Designing a minibinder against a Halosimplex DUF7344 protein

A proline in a short loop is the landmark of this site on a DUF7344 domain-containing protein from Halosimplex. Around it lie a strand and helices bearing a phenylalanine, several alanines and several acidic side chains. Every structure and binding outcome here is computed, and none has been measured.

Target sequence: MTVDDEDELDTAFELLADRRRRAVVEFLRAAPRGALELPALVDAVATECEADPDALASSLHHRHLPKLDDAGVVEFDREEGVVSYDSHPLVERCLDVAQSYRSDQWMHRSSKSD

The starting binder, a helical design of 78 residues: SEEEVELLKRRLKYLVVAHLRVYGRERLGPEDEEELRRERDEVLERIERMSVEEFRREGKRLVQEFFDRVEEAVARSR

In silico complex, binder last:
Amino acid sequence: MTVDDEDELDTAFELLADRRRRAVVEFLRAAPRGALELPALVDAVATECEADPDALASSLHHRHLPKLDDAGVVEFDREEGVVSYDSHPLVERCLDVAQSYRSDQWMHRSSKSD
Amino acid sequence: SEEEVELLKRRLKYLVVAHLRVYGRERLGPEDEEELRRERDEVLERIERMSVEEFRREGKRLVQEFFDRVEEAVARSR
């Protein structure tokens, strides 16, 4: 059990190492019902990450969403084109830590405007 | 925290814009599209002005109501 917890932590870090995968999970968490159609998800993630939408759509469809789906973090229904988030306790904690770090970066950003 | 709410507000605003753009694409008549753009702008404005407490209580519900409005309009256009 303890070893399984460390493996899950390693998996969560690897899944969330990519900014686009983090944004996917964060937008699904934000969505009122925890689910989005892929085109809307792509549009939102591309806007936040300043990424090319066509390239992002391809990489999400063929690489990032399958990786998140295989790990059980999201469900990717390819036939309906819908992605949904099944809450994952360790992923939730990792995202909360990352969010807290960004809040501290607010202070660094303010000093740069000095 | 207030910073967490501001990030969530930004993401919900992105979703509001994306939902109308993507879901409504080529599925709405010009009058419906114009009306929904006005409703979209009202939703964006309300999200921006909500306090932390208001947003935590009502933010997601406001956005879902707008999603439902877009989907209802698309369904009527068929």

Each step makes substitutions in the reference, the best binder so far, and is compared with it. The starting design is the first reference.

What does K60F+Q64V do to the binder? Predicted affinity falls sharply. In the reference, K60 on the third helix hydrogen-bonds to the backbone of target R29 and rests against A30 and P32, while binder Q64 meets target P32 and R33. The variant has no reliable placement. Phenylalanine cannot donate that hydrogen bond, but either substitution could be responsible.

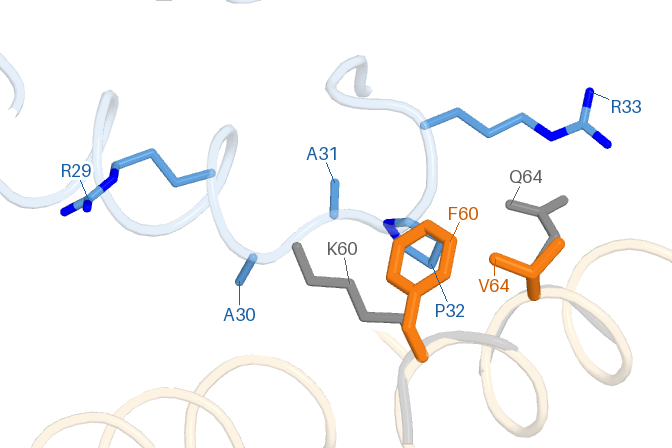
Binder substitutions K60F+Q64V near target R29, A30, P32 and R33, with old side chains gray, new ones orange and target residues blue. These views use one predicted model apiece and draw its polar contacts as dashes; only those that persist from model to model count as bonds in the text.

How does L12H+K60F compare? It is predicted to be strongly deleterious, and the binding mode becomes uncertain. Binder L12, on the first helix, and K60 both contact target A30 in the reference. Histidine is a more polar partner for that methyl group, though the recurrence of K60F also casts suspicion on losing the lysine.

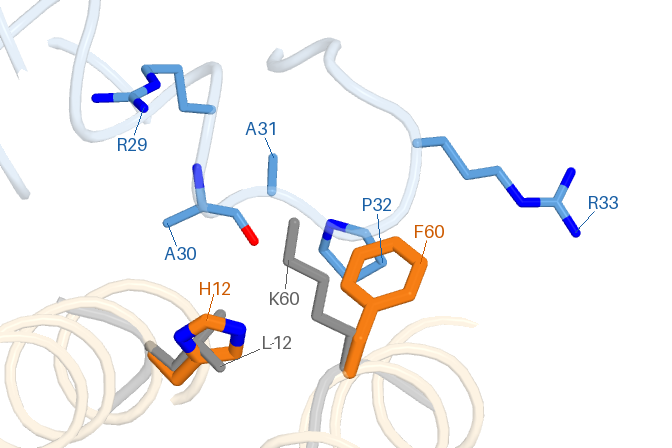
Binder substitutions L12H+K60F near target A30 and P32.

What follows from L7R+Y14F? Predicted affinity drops steeply. Binder L7 lies against target Q99, and binder Y14 against target F27, T47 and E48. One substitution adds a charge and the other removes a hydroxyl; with no dependable model of the complex, their effects cannot be separated.

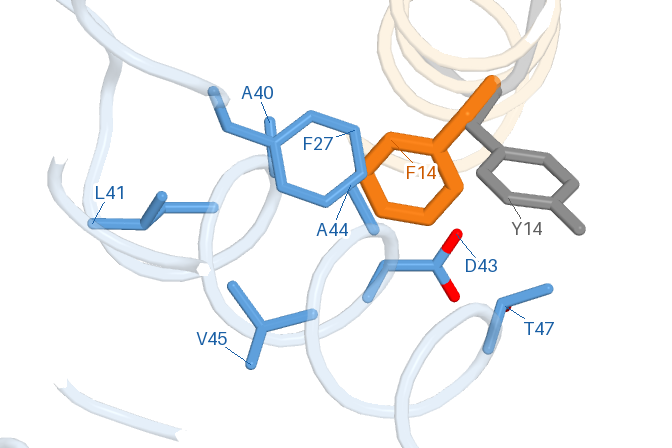
Binder substitution Y14F near target F27, A44 and T47.

How does the binder respond to L7Q+Q64E? The pair is predicted to be highly deleterious. A polar amide replaces the leucine beside target Q99, and an acid replaces the glutamine beside target P32 and R33. The variant cannot be placed with confidence, so its new contacts are unknown.

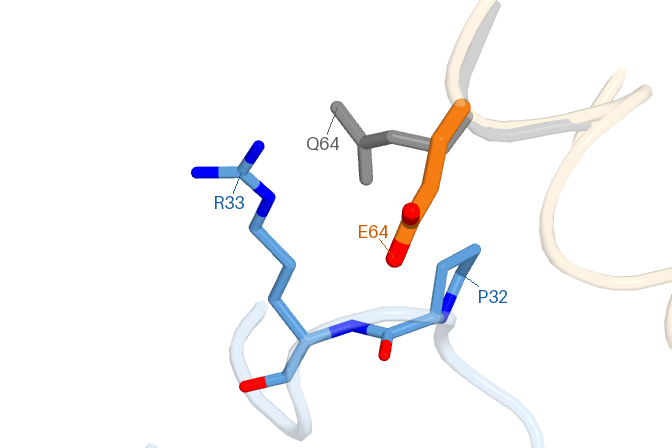
Binder substitution Q64E near target P32 and R33.

What about R21N+Q64E? Predicted affinity falls, though less severely. Binder R21 forms a salt bridge with target D43, which the short, neutral asparagine only grazes. Binder E64 keeps target P32 but leaves R33, which pairs with binder E71, and binder K60 loses P32. The missing D43 bridge is a plausible cost. Since Q64E is compatible with a defined complex here, L7Q becomes the likelier culprit in the previous step.

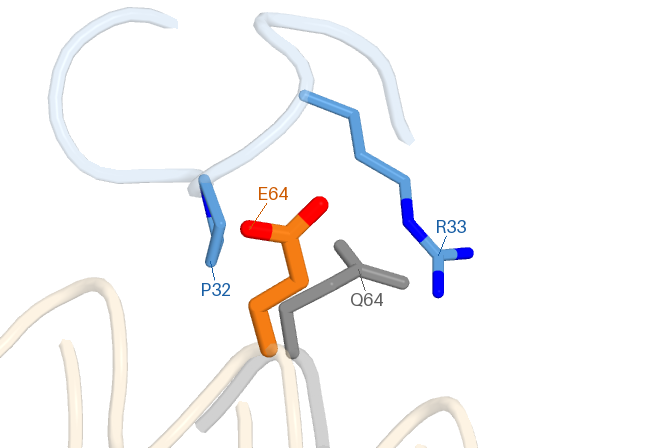
Binder substitution Q64E beside target P32 and R33.

What is the effect of V63I alone? A large loss of affinity is predicted. Binder V63 sits against target P32, and with isoleucine no convincing complex emerges. Both side chains are hydrophobic and branched, so the extra carbon may crowd either the proline or the binder's own helices.

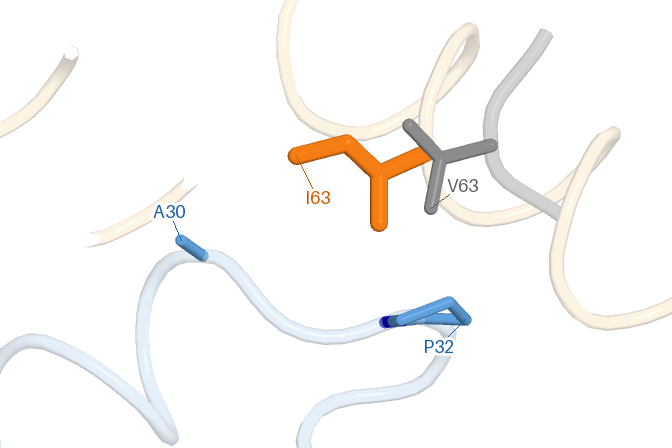
Binder substitution V63I near target A30 and P32.

Where does H19L+V22S lead? It is predicted to be beneficial. Binder H19 has no stable target contact, whereas L19 brushes target A40. Binder S22 keeps the valine's contacts with target P39 and A40. Elsewhere, binder A18 gains target A44, binder F67 gains target L36, and binder R27 forms a salt bridge with target E37, while K60 loses P32 and Q64 loses R33. A smaller residue at 22 may let the helix settle closer, but neither substitution is tested alone. Both are carried into the new reference.

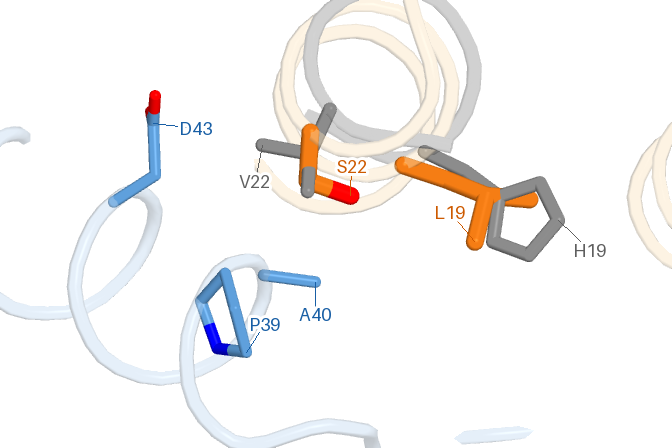
Binder substitutions H19L+V22S near target P39, A40 and D43.

What happens with L7E? Predicted affinity falls a long way, and the placement becomes unreliable. Binder L7 now only skims target Q99, so its contacts do not explain the loss. Arginine, glutamine and glutamate have all appeared here in poorly ranked variants, suggesting that the leucine's nonpolar character matters.

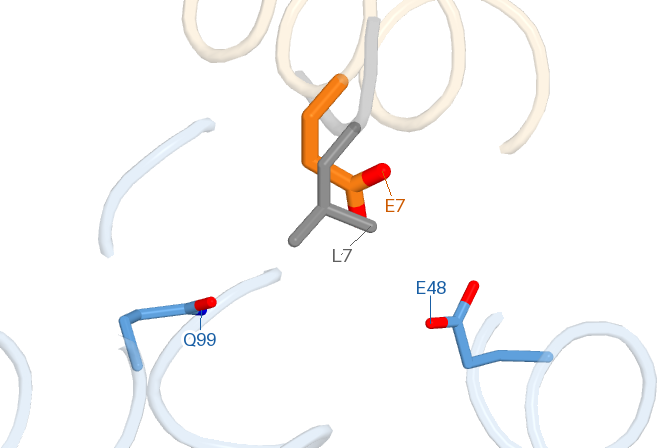
Binder substitution L7E near target E48 and Q99.

How does K60W fare? It is predicted to be severely deleterious. The binder's lysine hydrogen-bonds to the backbone of target R29 and lies along A30, while the tryptophan variant has no trustworthy placement. This isolated change suggests that a slender, flexible chain ending in an amine suits the spot better than a bulky ring, which also fits the K60F results.

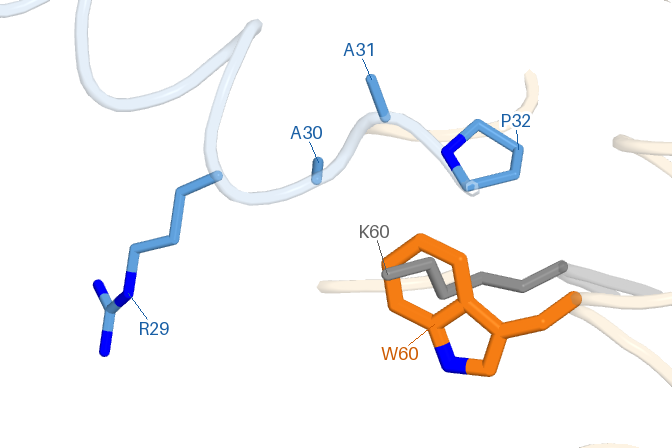
Binder substitution K60W near target R29, A30 and P32.

What comes of R21K+R27A? Predicted affinity is much lower. Binder K21 preserves the salt bridge to target D43, but alanine at binder loop position 27 gives up the bridge to target E37 and has no steady contact. That lost charge pair is the more likely cause, although a cost from the lysine cannot be excluded.

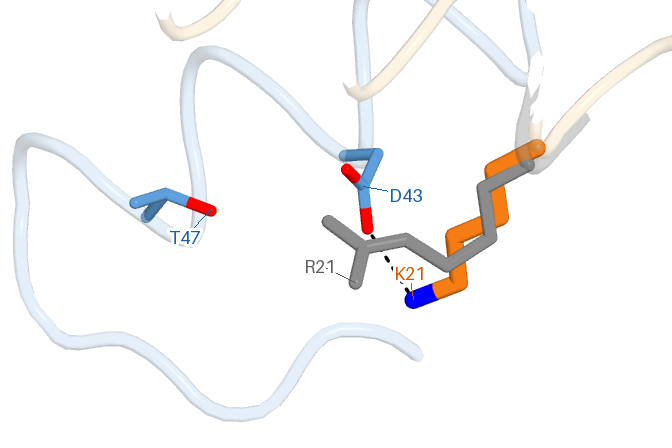
Binder substitution R21K beside target D43 and T47.

What does Q64D change? Predicted affinity rises. Binder Q64 rests on target P32, which the shorter aspartate hardly reaches. Binder Y23 gains a hydrogen bond to the backbone of target E37 and a contact with A40, and binder K60 now bonds to the backbone of target A30. Binder R11 loses its salt bridge to target E26, and binder L12 and L15 lose target A30 and A31, respectively. The benefit may come from a small shift of the whole binder, since D64's own contact does not account for it. Q64D joins the reference.

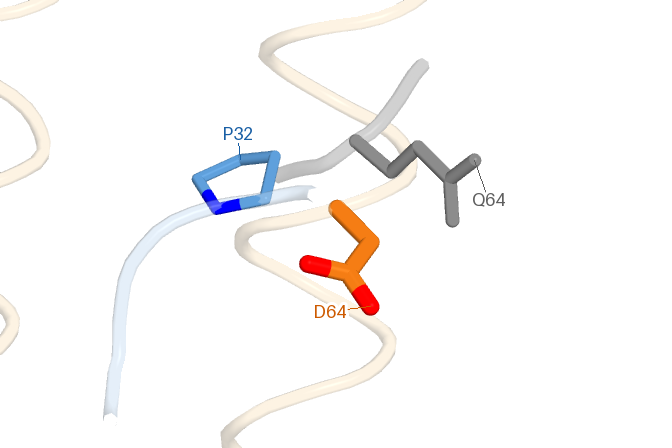
Binder substitution Q64D beside target P32.

What is the result of Y23F? It is predicted to be very deleterious, leaving the binding mode unresolved. Binder Y23 lies against target E37 and A40 and hydrogen-bonds to the E37 backbone. Phenylalanine lacks only the hydroxyl, so that group probably helps anchor the binder to the target's strand.

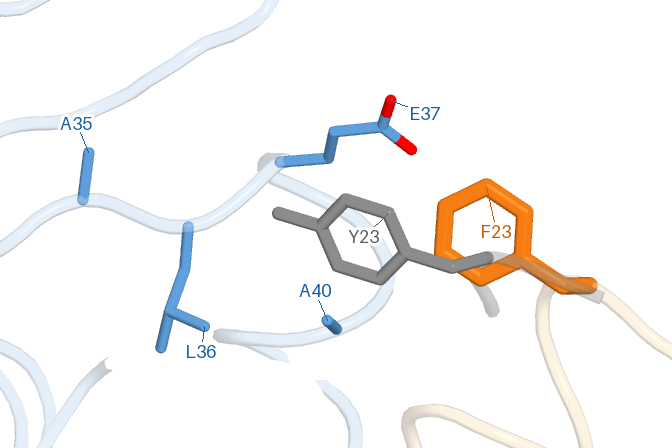
Binder substitution Y23F near target L36, E37 and A40.

How does E3A turn out? It is predicted to be neutral. Binder E3 has only glancing contact with target W106 and M107, and alanine meets target S103 instead. Binder K60 loses its hydrogen bond to target A30. This edge position seems tolerant of a smaller side chain, and the reference keeps E3.

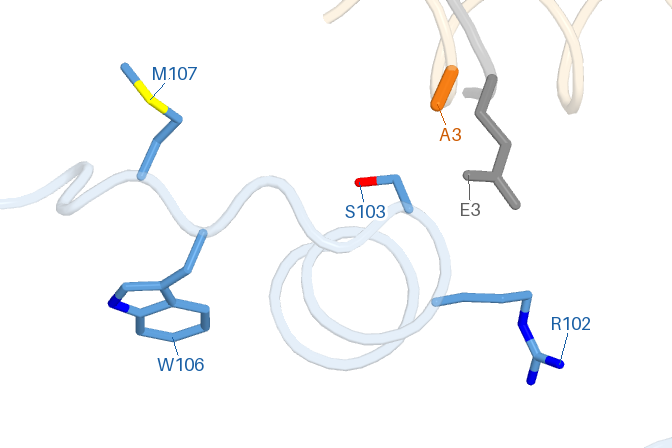
Binder substitution E3A near target S103, W106 and M107.

What do the predictions make of F67W+E71V? Computed affinity falls heavily, with no well-defined complex. Binder F67 covers target P32 and R33, and binder E71 forms a salt bridge with R33. The larger ring may not fit and valine cannot pair with arginine, but their shares of the loss are unknown.

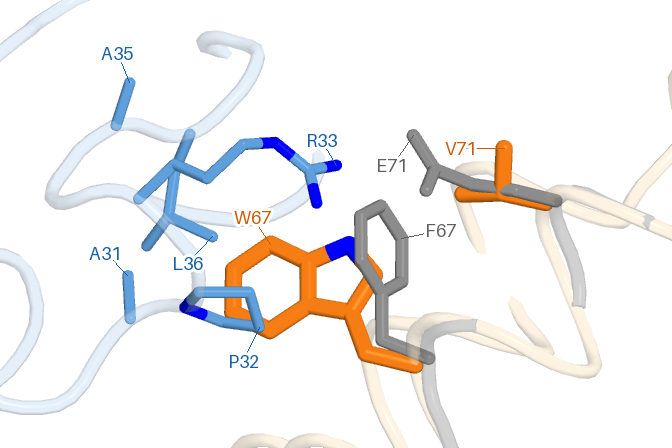
Binder substitutions F67W+E71V near target P32, R33 and L36.

How does Y14H+K60F perform? It is predicted to be strongly deleterious, and the placement is again uncertain. Histidine offers less surface than binder Y14 to target F27, T47 and E48, while F60 cannot make the lysine's bond to the target A30 backbone. Aromatic residues at 60 have consistently fared poorly, so little can be concluded about Y14H itself.

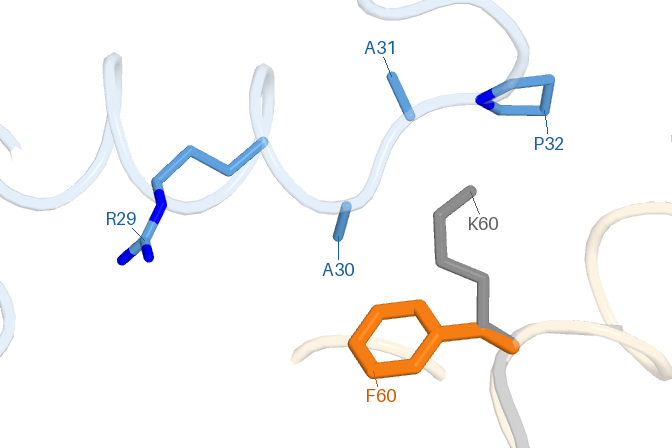
Binder substitution K60F near target R29, A30 and P32.

What does L8A+S22G bring? Predicted affinity declines steeply, and no credible arrangement is found. Binder L8 only brushes target Q99, but binder S22 contacts target P39 and A40 and, in this reference, hydrogen-bonds to the A40 backbone. Glycine removes the hydroxyl and tends to loosen helices, while trimming the leucine might weaken the binder's fold. Either could contribute.

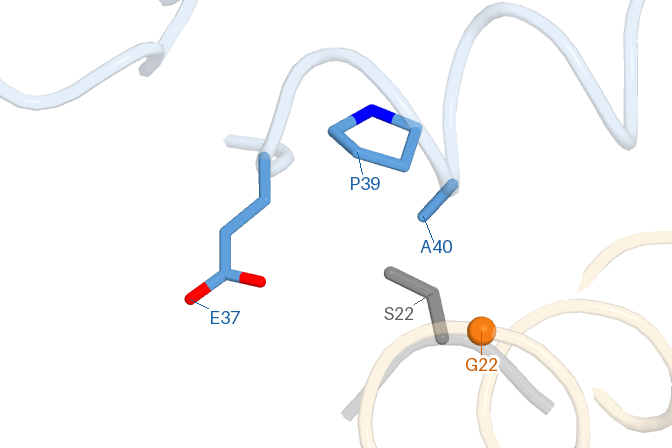
Binder substitution S22G near target E37, P39 and A40.

What happens with A18V? A large fall in affinity is predicted. Binder A18 nestles against target A40, D43 and A44, and the valine variant cannot be positioned reliably. The two helices probably approach too closely here to admit a branched side chain.

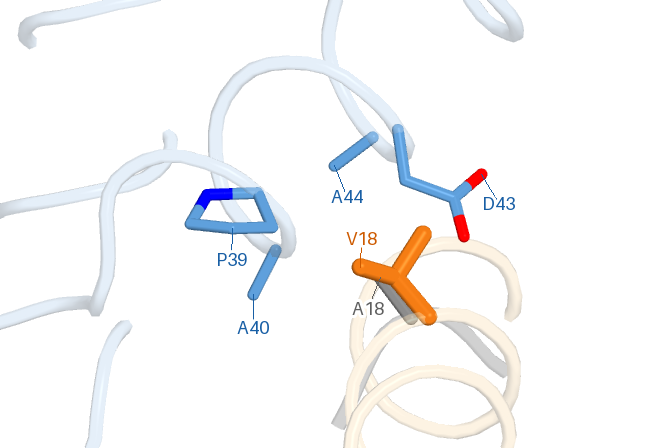
Binder substitution A18V near target A40, D43 and A44.

The best design overall carries H19L+V22S+Q64D. It is predicted to bind far better than the start, with a confidently modelled interface in which binder L19 contacts target P32.

Its sequence: SEEEVELLKRRLKYLVVALLRSYGRERLGPEDEEELRRERDEVLERIERMSVEEFRREGKRLVDEFFDRVEEAVARSR

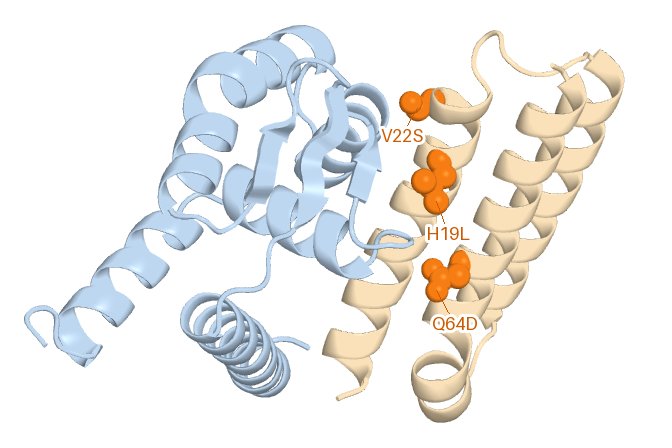
The whole final complex, with the target pale blue, the binder pale orange and side chains that differ from the start as orange spheres.

The predictions favor a first helix that lays R11, Y14 and L15 around target F27, with R11 also pairing with target E48. Facing target P39, A40 and A44, they favor small side chains, alanine at binder 18 and serine at 22, with leucine alongside at 19. Positive charges at binder 21 and 27 complement target D43 and E37, and the hydroxyl of binder Y23 reaches the E37 backbone.

At the target's proline loop, the favored binder residues are lysine at 60 for the A30 backbone, phenylalanine at 67 over P32, glutamate at 71 opposite R33, and a short aspartate at 64. The predictions argue against extra bulk at binder 18 and 63, aromatic rings at 60, polar replacements for L7, and removing the Y23 hydroxyl. Less certainly, because they come from paired substitutions, they also discourage giving up the salt bridges to target D43, E37 and R33.